# Antibody mutations at the interface with a YtxH domain-containing protein

The target was a YtxH domain-containing protein from Candidatus Magasanikbacteria.

Target sequence: MGKFNKGVVLGGVLGAALVWLNTTTKGKEYRSKLVDHAAEVYERVKQEVQESGAMEKMNRNKYVALVKKTVDKYAIENDMAQNVKNMLVRLLSSQWTTFKKEIKK

Starting antibody Fv, numbered sequentially along each chain: VH: QVQLQQSAAELARPGASVKMSCKASGYTLLIGKLHWIKQRPGQGLEWIGYIRLLSGWTEYNQKFRDKTTLTADKSSSTAYMQLSSLTSEDSAVYYCARLTFYKGGKDYWGQGTLVTVSA VL: QAVVTQESALTTSPGETVTLTCRSSTGAITTSSLVNWVQEKPDHLFTGLIGGMSHRMPGVPARFSGSLIGDKAALTITGAQTEDEAIYFCALLISKRVVFGGGTKLTVL

Predicted starting complex, target first:
């Protein structure tokens, strides 16, 4: 549980997309808000798995389904446009390997 | 420990400004919204607004838009609220809180900061 | 603009079941509504009880439950205890804003 564990989930996933987001002021603001949202949704997914005791039964398909469900509810809370929802789902769905390691530990 | 620790009570004159702090301890509190809430004696709870520590993004209750300024220092995990142009109506206890409206997680409340405005 | 209305006071006795309600002026509360319940004890001790309408928070006694009854959110205390004497607030998340109810003072006598 080093100093990278809490922030590392988003660094690698955002690398390729960040080139576009770094080229404009609006892009930089969009990236900051996207990372903030992604961090929150990831923590909600982690908390739900931990509280439900489903860690041993978790697989990629169940994780992706939970991500989609969590993003849907989160998007309503935050008045989120569909393209942002889709990006969050893709970002977080690609984090299964990281998530699996975190819930086993 | 996971907790919200608020700054000490403030005594101020009408027309002055005060700035109070709310320090978040624990990674969980760095993520999401940190709400500010006013409680005057006998008047229940009023929502002021929230700030997201990671991005600095804010939302305000319209009633408080000209009264309050919410800021954050991500490096110290601390949120701030400034009250301006103080009147007796601003005398209250002010709370910072993590409120989880979704199924899952836990609420956290700071201990409150008493602001007393007197001539 | 939204107003959230709660009973101003209720009295119950130890062992009884009591239900507190929470109503919104902007329309019916539904299964998709985001509702929290918070307990205030002396001296300004706030404890979150219920989130997301019906999710009991960790450490909250099982006698507390949240539900939807008709078009209102409800907090039910099944088998009230003397330590449940407190003020109870509901809070609704509406369009990214939080609206607190006026609070219900529960007396357990």
């Amino acid at each position: 549980m080093g100093k990278f564990n809490k922030g590392v989930v988003l660094g690698g996933v955002l690398g390729a997309a960040l080139v576009w987001l770094n080229t404009t002021t609006k892009g930089k603001e969009y990236r900051s808000k996207l990372v903030d949202h992604a961090a929150e949704v990831y923590e909600r997914v982690k908390q739900e798995v931990q509280e439900s005791g489903a860690m041993e039964k978790m697989n990629r398909n169940k994780y992706v389904a939970l991500v989609k469900k969590t993003v849907d509810k989160y998007a309503i809370e935050n008045d989120m446009a569909q393209n942002v929802k889709n990006m969050l789902v893709r970002l977080l769905s690609s984090q299964w390997t990281t998530f699996k390691k975190e819930i086993k530990k | 420990q996971v907790q919200l620790q608020q700054s000490a009570a403030e005594l101020a004159r009408p027309g002055a400004s005060v700035k109070m702090s709310c320090k978040a301890s624990g990674y969980t509190l760095l993520i999401g919204k940190l709400h500010w809430i006013k409680q005057r004696p006998g008047q229940g709870l009023e929502w002021i607004g929230y700030i997201r520590l990671l991005s600095g993004w804010t939302e305000y209750n319209q009633k408080f838009r000209d009264k309050t300024t919410l800021t954050a220092d991500k490096s110290s995990s601390t949120a701030y609220m400034q009250l301006s142009s103080l009147t007796s109506e601003d005398s209250a206890v002010y709370y910072c809180a993590r409120l989880t409206f979704y199924k899952g997680g836990k609420d956290y409340w700071g201990q409150g900061t008493l602001v007393t405005v007197s001539a | 603009q939204a107003v959230v209305t709660q009973e101003s006071a209720l009295t119950t006795s130890p062992g009884e079941t009591v239900t507190l309600t929470c109503r919104s002026s902007t329309g019916a509360i539904t299964t998709s509504s985001l509702v929290n319940w918070v307990q205030e004890k002396p001296d300004h001790l706030f404890t979150g009880l219920i989130g997301g309408m019906s999710h009991r928070m960790p450490g909250v006694p099982a006698r507390f439950s949240g539900s939807l009854i008709g078009d209102k959110a409800a907090l039910t205390i099944t088998g009230a205890q003397t330590e449940d004497e407190a003020i109870y607030f509901c809070a609704l998340l509406i369009s990214k804003r939080v609206v607190f109810g006026g609070g219900t003072k529960l007396t357990v006598l």

Every structure and outcome here was computed, so each is a plausible estimate rather than a measurement.

## The heavy-chain loops and their neighbours

The first design combined heavy p.Ser55Gly with heavy p.Gly105Tyr, and the predicted effect was neutral. Heavy Ser55 had hydrogen-bonded to target Asp36 through both side chain and backbone, and glycine kept only the backbone bond. The new tyrosine lay against target Arg44 and Gln47, while heavy Lys103 gained a salt bridge to target Glu48. Gains and losses may have cancelled, and the starting antibody remained the parent sequence.

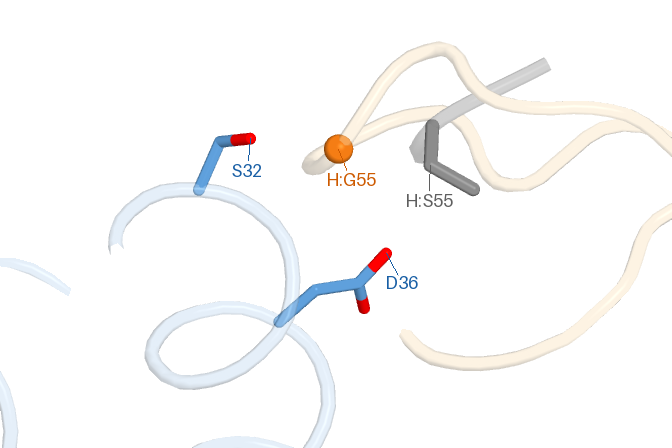
Heavy p.Ser55Gly beside target Ser32 and Asp36, with the old side chain gray, the new one orange and target residues blue. These views use one predicted model apiece and draw its polar contacts as dashes; the text counts only contacts that most of the models share.

With heavy p.Arg52His and p.Leu54Ile, the modelled interface deteriorated sharply. Heavy Arg52 had formed salt bridges with target Asp36 and Glu40 and a hydrogen bond with target Tyr74, while heavy Leu54 rested on that same aspartate. The variant could not be placed reliably. Histidine, shorter and mostly uncharged, probably suited this acidic patch poorly, although neither mutation was tested alone.

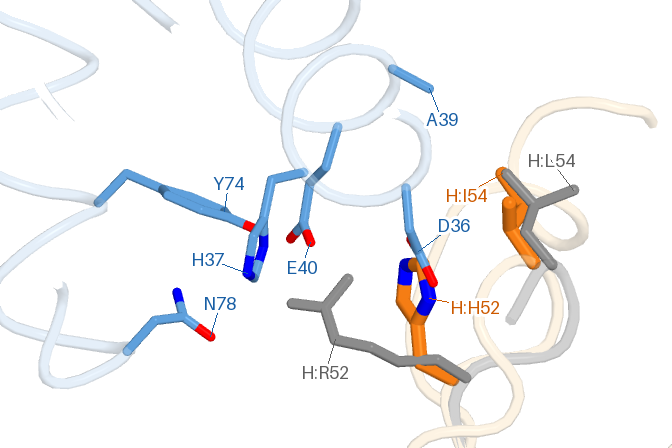
Heavy p.Arg52His and p.Leu54Ile overlaid on the parent pose, near target Asp36, Glu40 and Tyr74.

Pairing heavy p.Thr28Phe with light p.Leu34Ile made no appreciable difference to the prediction. The threonine had grazed target Gln47, and phenylalanine merely brushed target Glu43. Isoleucine sat against target Glu77 as leucine had, consistent with their similar size and chemistry.

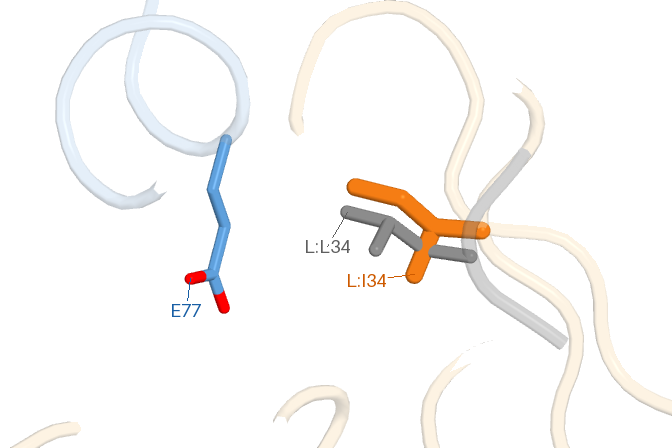
Light p.Leu34Ile next to target Glu77.

Heavy p.Leu54Tyr alone had a negative predicted effect. Leucine had touched target Asp36, and tyrosine extended that contact to target Lys6 and Val35. The added contacts did not explain the decline, though a bulky ring may have been awkward to accommodate.

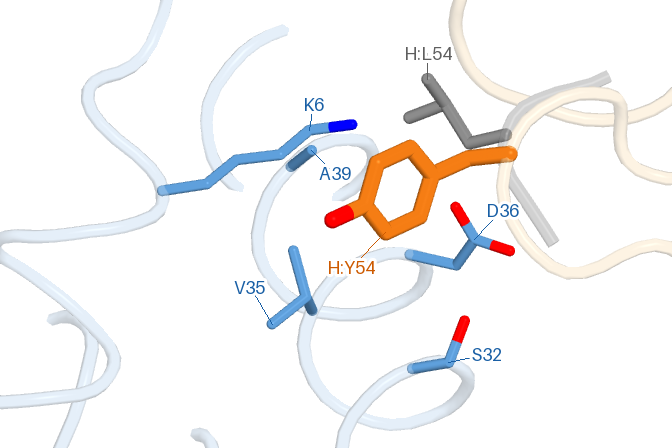
Heavy p.Leu54Tyr among target Lys6, Val35 and Asp36.

For heavy p.Gly32Pro with p.Ser55Thr, the predicted effect was strongly negative. The glycine had skimmed target Asp36 and Glu40, and the serine had bonded to that aspartate, but no dependable arrangement emerged for their replacements. Proline restricts the backbone and may have distorted CDR-H1, though its role was not isolated.

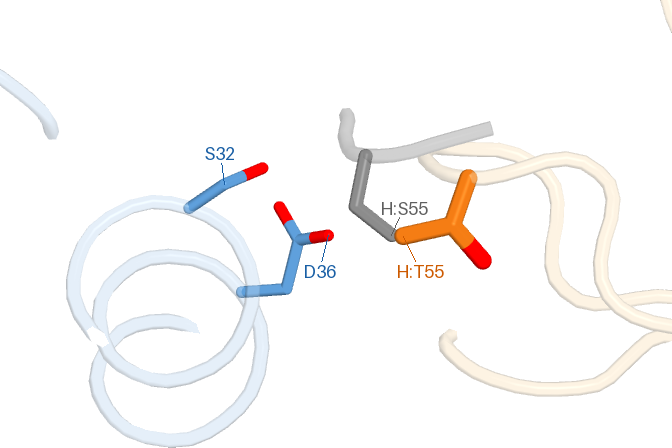
Heavy p.Ser55Thr beside target Ser32 and Asp36.

Heavy p.Gly105Asn left the modelled interface about as good as before. Asparagine hydrogen-bonded to target Gln47, which glycine had scarcely reached, but heavy Tyr102 lost its own bond to that residue. The mutation apparently just exchanged one partner for another.

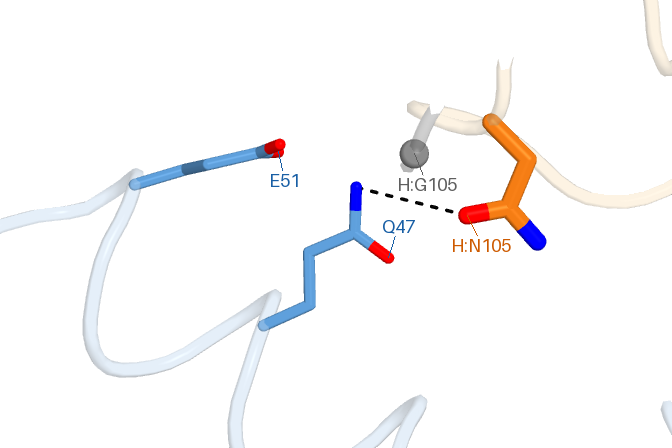
Heavy p.Gly105Asn near target Gln47 and Glu51.

When heavy p.Ile31Tyr accompanied heavy p.Leu54Pro, the modelled interface deteriorated severely. Heavy Ile31 had nestled against target Ala39, Glu40 and Glu43, and heavy Leu54 against target Asp36. The new complex was too uncertain to interpret. Crowding by tyrosine and a loop kinked by proline were both plausible causes.

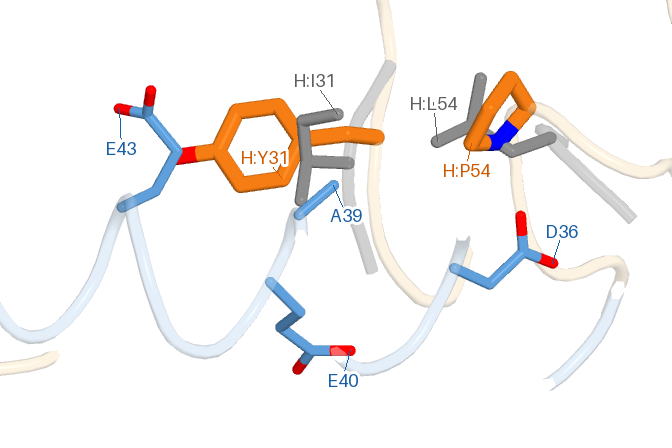
Heavy p.Ile31Tyr and p.Leu54Pro with target Asp36, Ala39, Glu40 and Glu43.

## The target's acidic patches

The next design carried heavy p.Ser55Asp and light p.Lys96Glu, with a negative predicted effect. The serine had faced target Asp36, and the lysine target Asn78 and Asp79. The antibody now sat differently: heavy Asp55 grazed target Leu18 and Asn22, and light Glu96 formed a salt bridge with target Arg31. Repulsion between like charges probably disfavored the original placement.

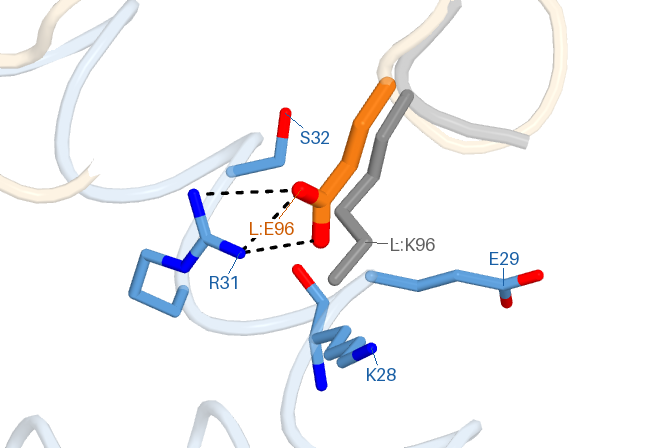
Light p.Lys96Glu near target Lys28, Arg31 and Ser32, with the parent antibody overlaid on the new pose.

Heavy p.Ile31His plus p.Arg52Lys had a large negative predicted effect. No trustworthy placement remained to show what became of the isoleucine's contact around target Ala39 or the arginine's salt bridges to target Asp36 and Glu40. Lysine keeps the charge but lacks arginine's broad hydrogen-bonding group, so charge alone may have been insufficient. The histidine could also have been responsible.

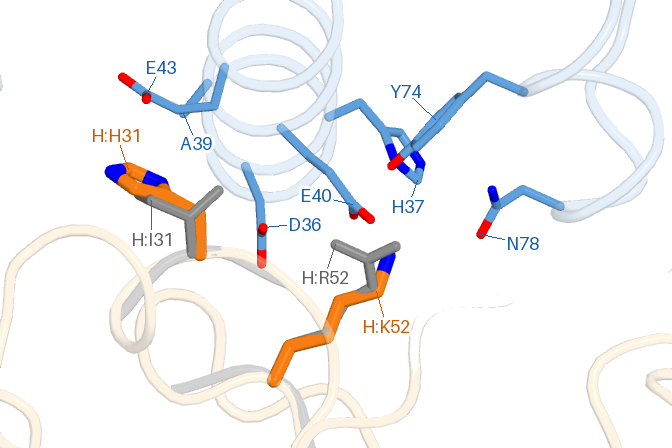
Heavy p.Ile31His and p.Arg52Lys overlaid on the parent pose, near target Asp36, Ala39, Glu40 and Glu43.

After heavy p.Ile31Thr and p.Gly104Asn, the modelled interface held level. Threonine, branched like isoleucine but smaller, kept contact with target Ala39 and Glu40 while losing target Glu43. Asparagine hydrogen-bonded to target Glu48, whereas glycine had only brushed target Gln47 and Glu51. The parent sequence was still the starting antibody.

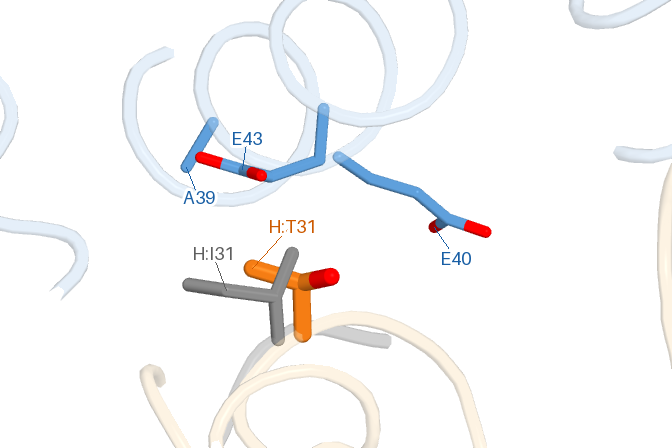
Heavy p.Ile31Thr beside target Ala39, Glu40 and Glu43.

## CDR-H3 and CDR-L3

With heavy p.Tyr102Trp and light p.Lys96Arg, the modelled interface improved. Tryptophan stayed against target Arg44 and leaned on target Gln47 in place of tyrosine's hydrogen bond. Arginine preserved lysine's contacts with target Asn78 and Asp79 and added a salt bridge to the latter. The broader ring, the charge pairing or both may have helped, and both mutations entered the parent sequence.

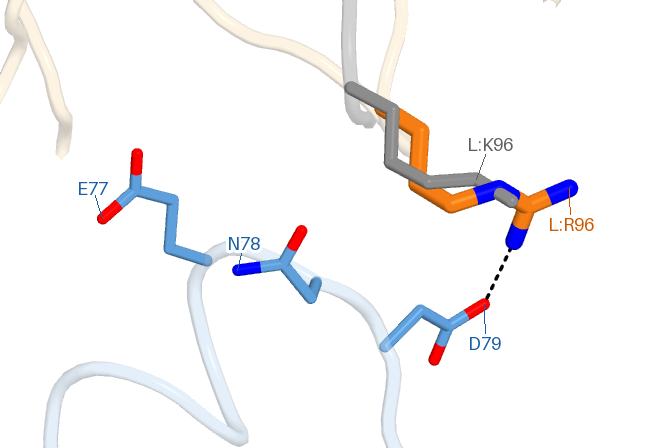
Light p.Lys96Arg with target Glu77, Asn78 and Asp79.

Heavy p.Thr100Ala had a positive predicted effect and was carried forward. Neither residue touched the target consistently, so direct contacts offered no explanation. Light Leu34 gained contact with target Ile76, suggesting that the smaller side chain let neighbouring loops settle differently.

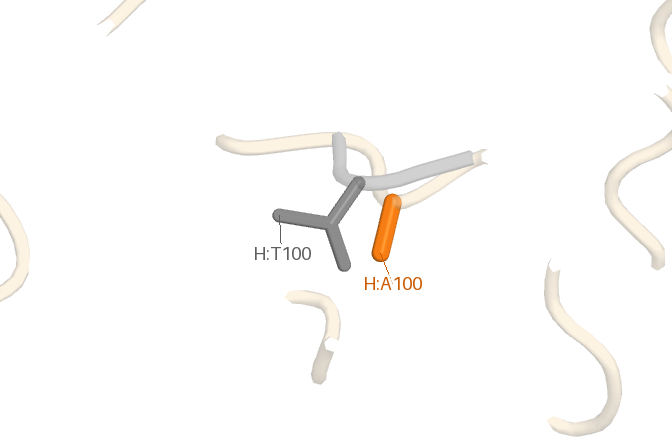
Heavy p.Thr100Ala, with no target residue close enough to draw.

Light p.Leu93Ala together with p.Ile94His improved the modelled interface, and both joined the parent sequence. Alanine largely gave up leucine's contact with target Glu77, while histidine reached target Ile76, where isoleucine had made no lasting contact. Heavy Lys33 gained a salt bridge to target Glu77, and heavy Thr28 and Trp102 gained hydrogen bonds to target Gln47. Removing hydrophobic bulk may have freed the glutamate for a charged partner.

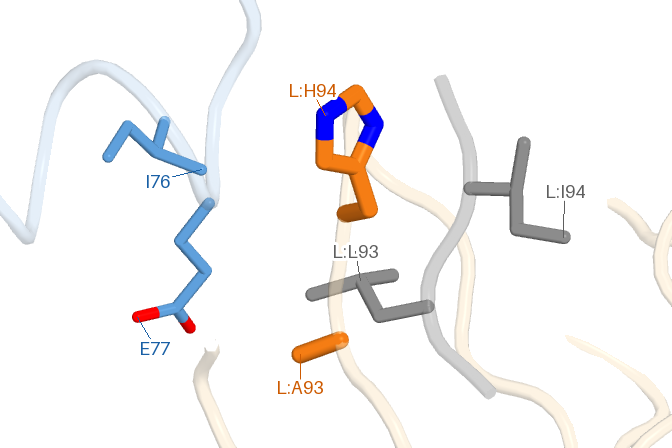
Light p.Leu93Ala and p.Ile94His beside target Ile76 and Glu77.

For heavy p.Trp102Tyr with light p.Arg96Ile, the predicted effect was negative. Tyrosine retained contact with target Arg44 but lost the hydrogen bond to target Gln47. Isoleucine kept the backbone bond to target Glu77 and still touched target Asn78 and Asp79, but could form no salt bridge. Heavy Arg52 also lost its bridge to target Asp36. These polar interactions seemed to matter, although the mutations' shares remained unresolved.

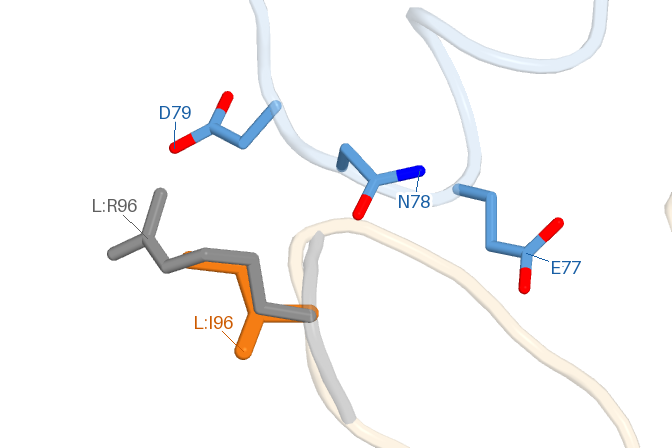
Light p.Arg96Ile with target Glu77, Asn78 and Asp79.

Heavy p.Phe101Tyr and light p.Ala93Leu made the modelled interface deteriorate greatly. Tyrosine lost phenylalanine's faint contact with target Glu77, and the restored leucine pressed against that glutamate again. Light Leu34 meanwhile lost contact with target Lys73 and Ile76. Leucine may have held the light chain away, but the added hydroxyl could not be excluded as a cause.

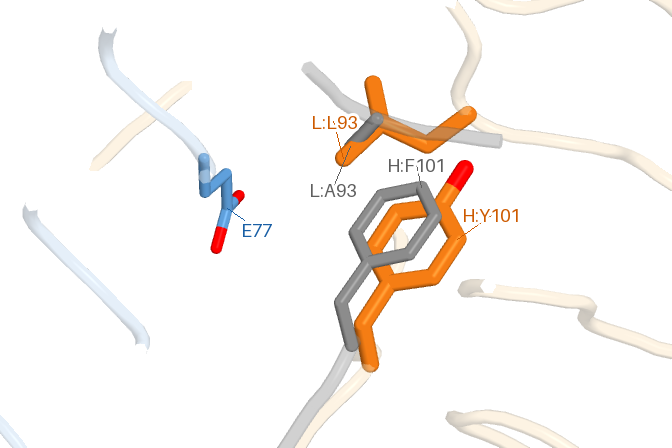
Heavy p.Phe101Tyr and light p.Ala93Leu around target Glu77.

## CDR-H2 beside target Asp36

Combining heavy p.Leu54Gly with p.Ser55Thr gave a neutral predicted effect, and neither was kept. Glycine lost leucine's contact with target Phe4 and hardly reached target Asp36. Threonine touched that aspartate without serine's hydrogen bonds. Those interactions appeared dispensable here, which made heavy Pro32 the likelier problem in the earlier design containing heavy Thr55.

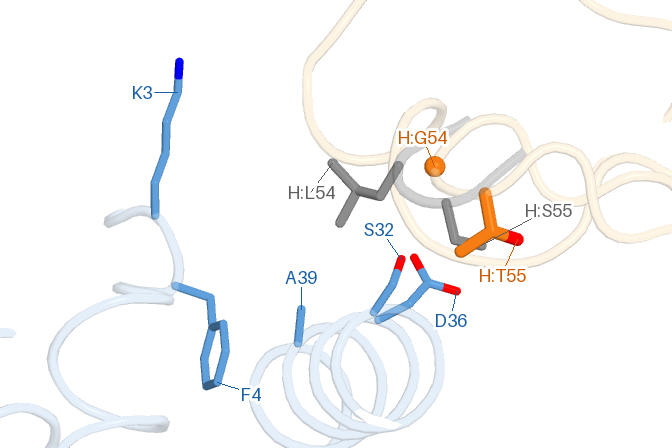
Heavy p.Ser55Thr and p.Leu54Gly near target Phe4, Ser32 and Asp36.

## The whole interface

The best design carried heavy p.Thr100Ala and p.Tyr102Trp with light p.Leu93Ala, p.Ile94His and p.Lys96Arg. Its modelled interface had improved greatly over the start and was predicted with confidence.

Final sequence: VH: QVQLQQSAAELARPGASVKMSCKASGYTLLIGKLHWIKQRPGQGLEWIGYIRLLSGWTEYNQKFRDKTTLTADKSSSTAYMQLSSLTSEDSAVYYCARLAFWKGGKDYWGQGTLVTVSA VL: QAVVTQESALTTSPGETVTLTCRSSTGAITTSSLVNWVQEKPDHLFTGLIGGMSHRMPGVPARFSGSLIGDKAALTITGAQTEDEAIYFCALAHSRRVVFGGGTKLTVL

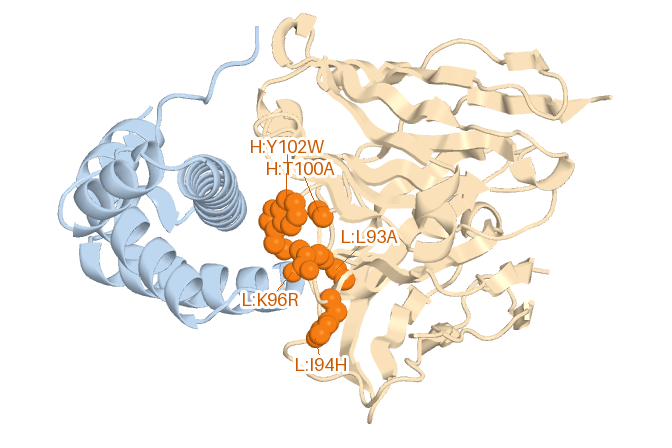
The final complex, with the target pale blue, the antibody pale orange and side chains that differ from the start as orange spheres.

The predictions favored basic side chains facing the target's acids: heavy Arg52 at target Asp36 and Glu40, heavy Lys33 at target Glu77, and light Arg96 at target Asp79. Around these, they favored a broad aromatic ring at heavy 102 against target Arg44 and Gln47, light Leu34 and His94 against target Ile76, and small residues at heavy 100 and light 93. Of the retained mutations, only heavy p.Thr100Ala was tested alone.

Compact branched residues appeared to suit heavy 31, and small neutral ones heavy 55. The predictions disfavored tyrosine at heavy 54. On the less certain evidence of paired mutations, they also disfavored replacing heavy Arg52, rings at heavy 31, proline at heavy 32 or 54, and acidic residues at heavy 55 and light 96.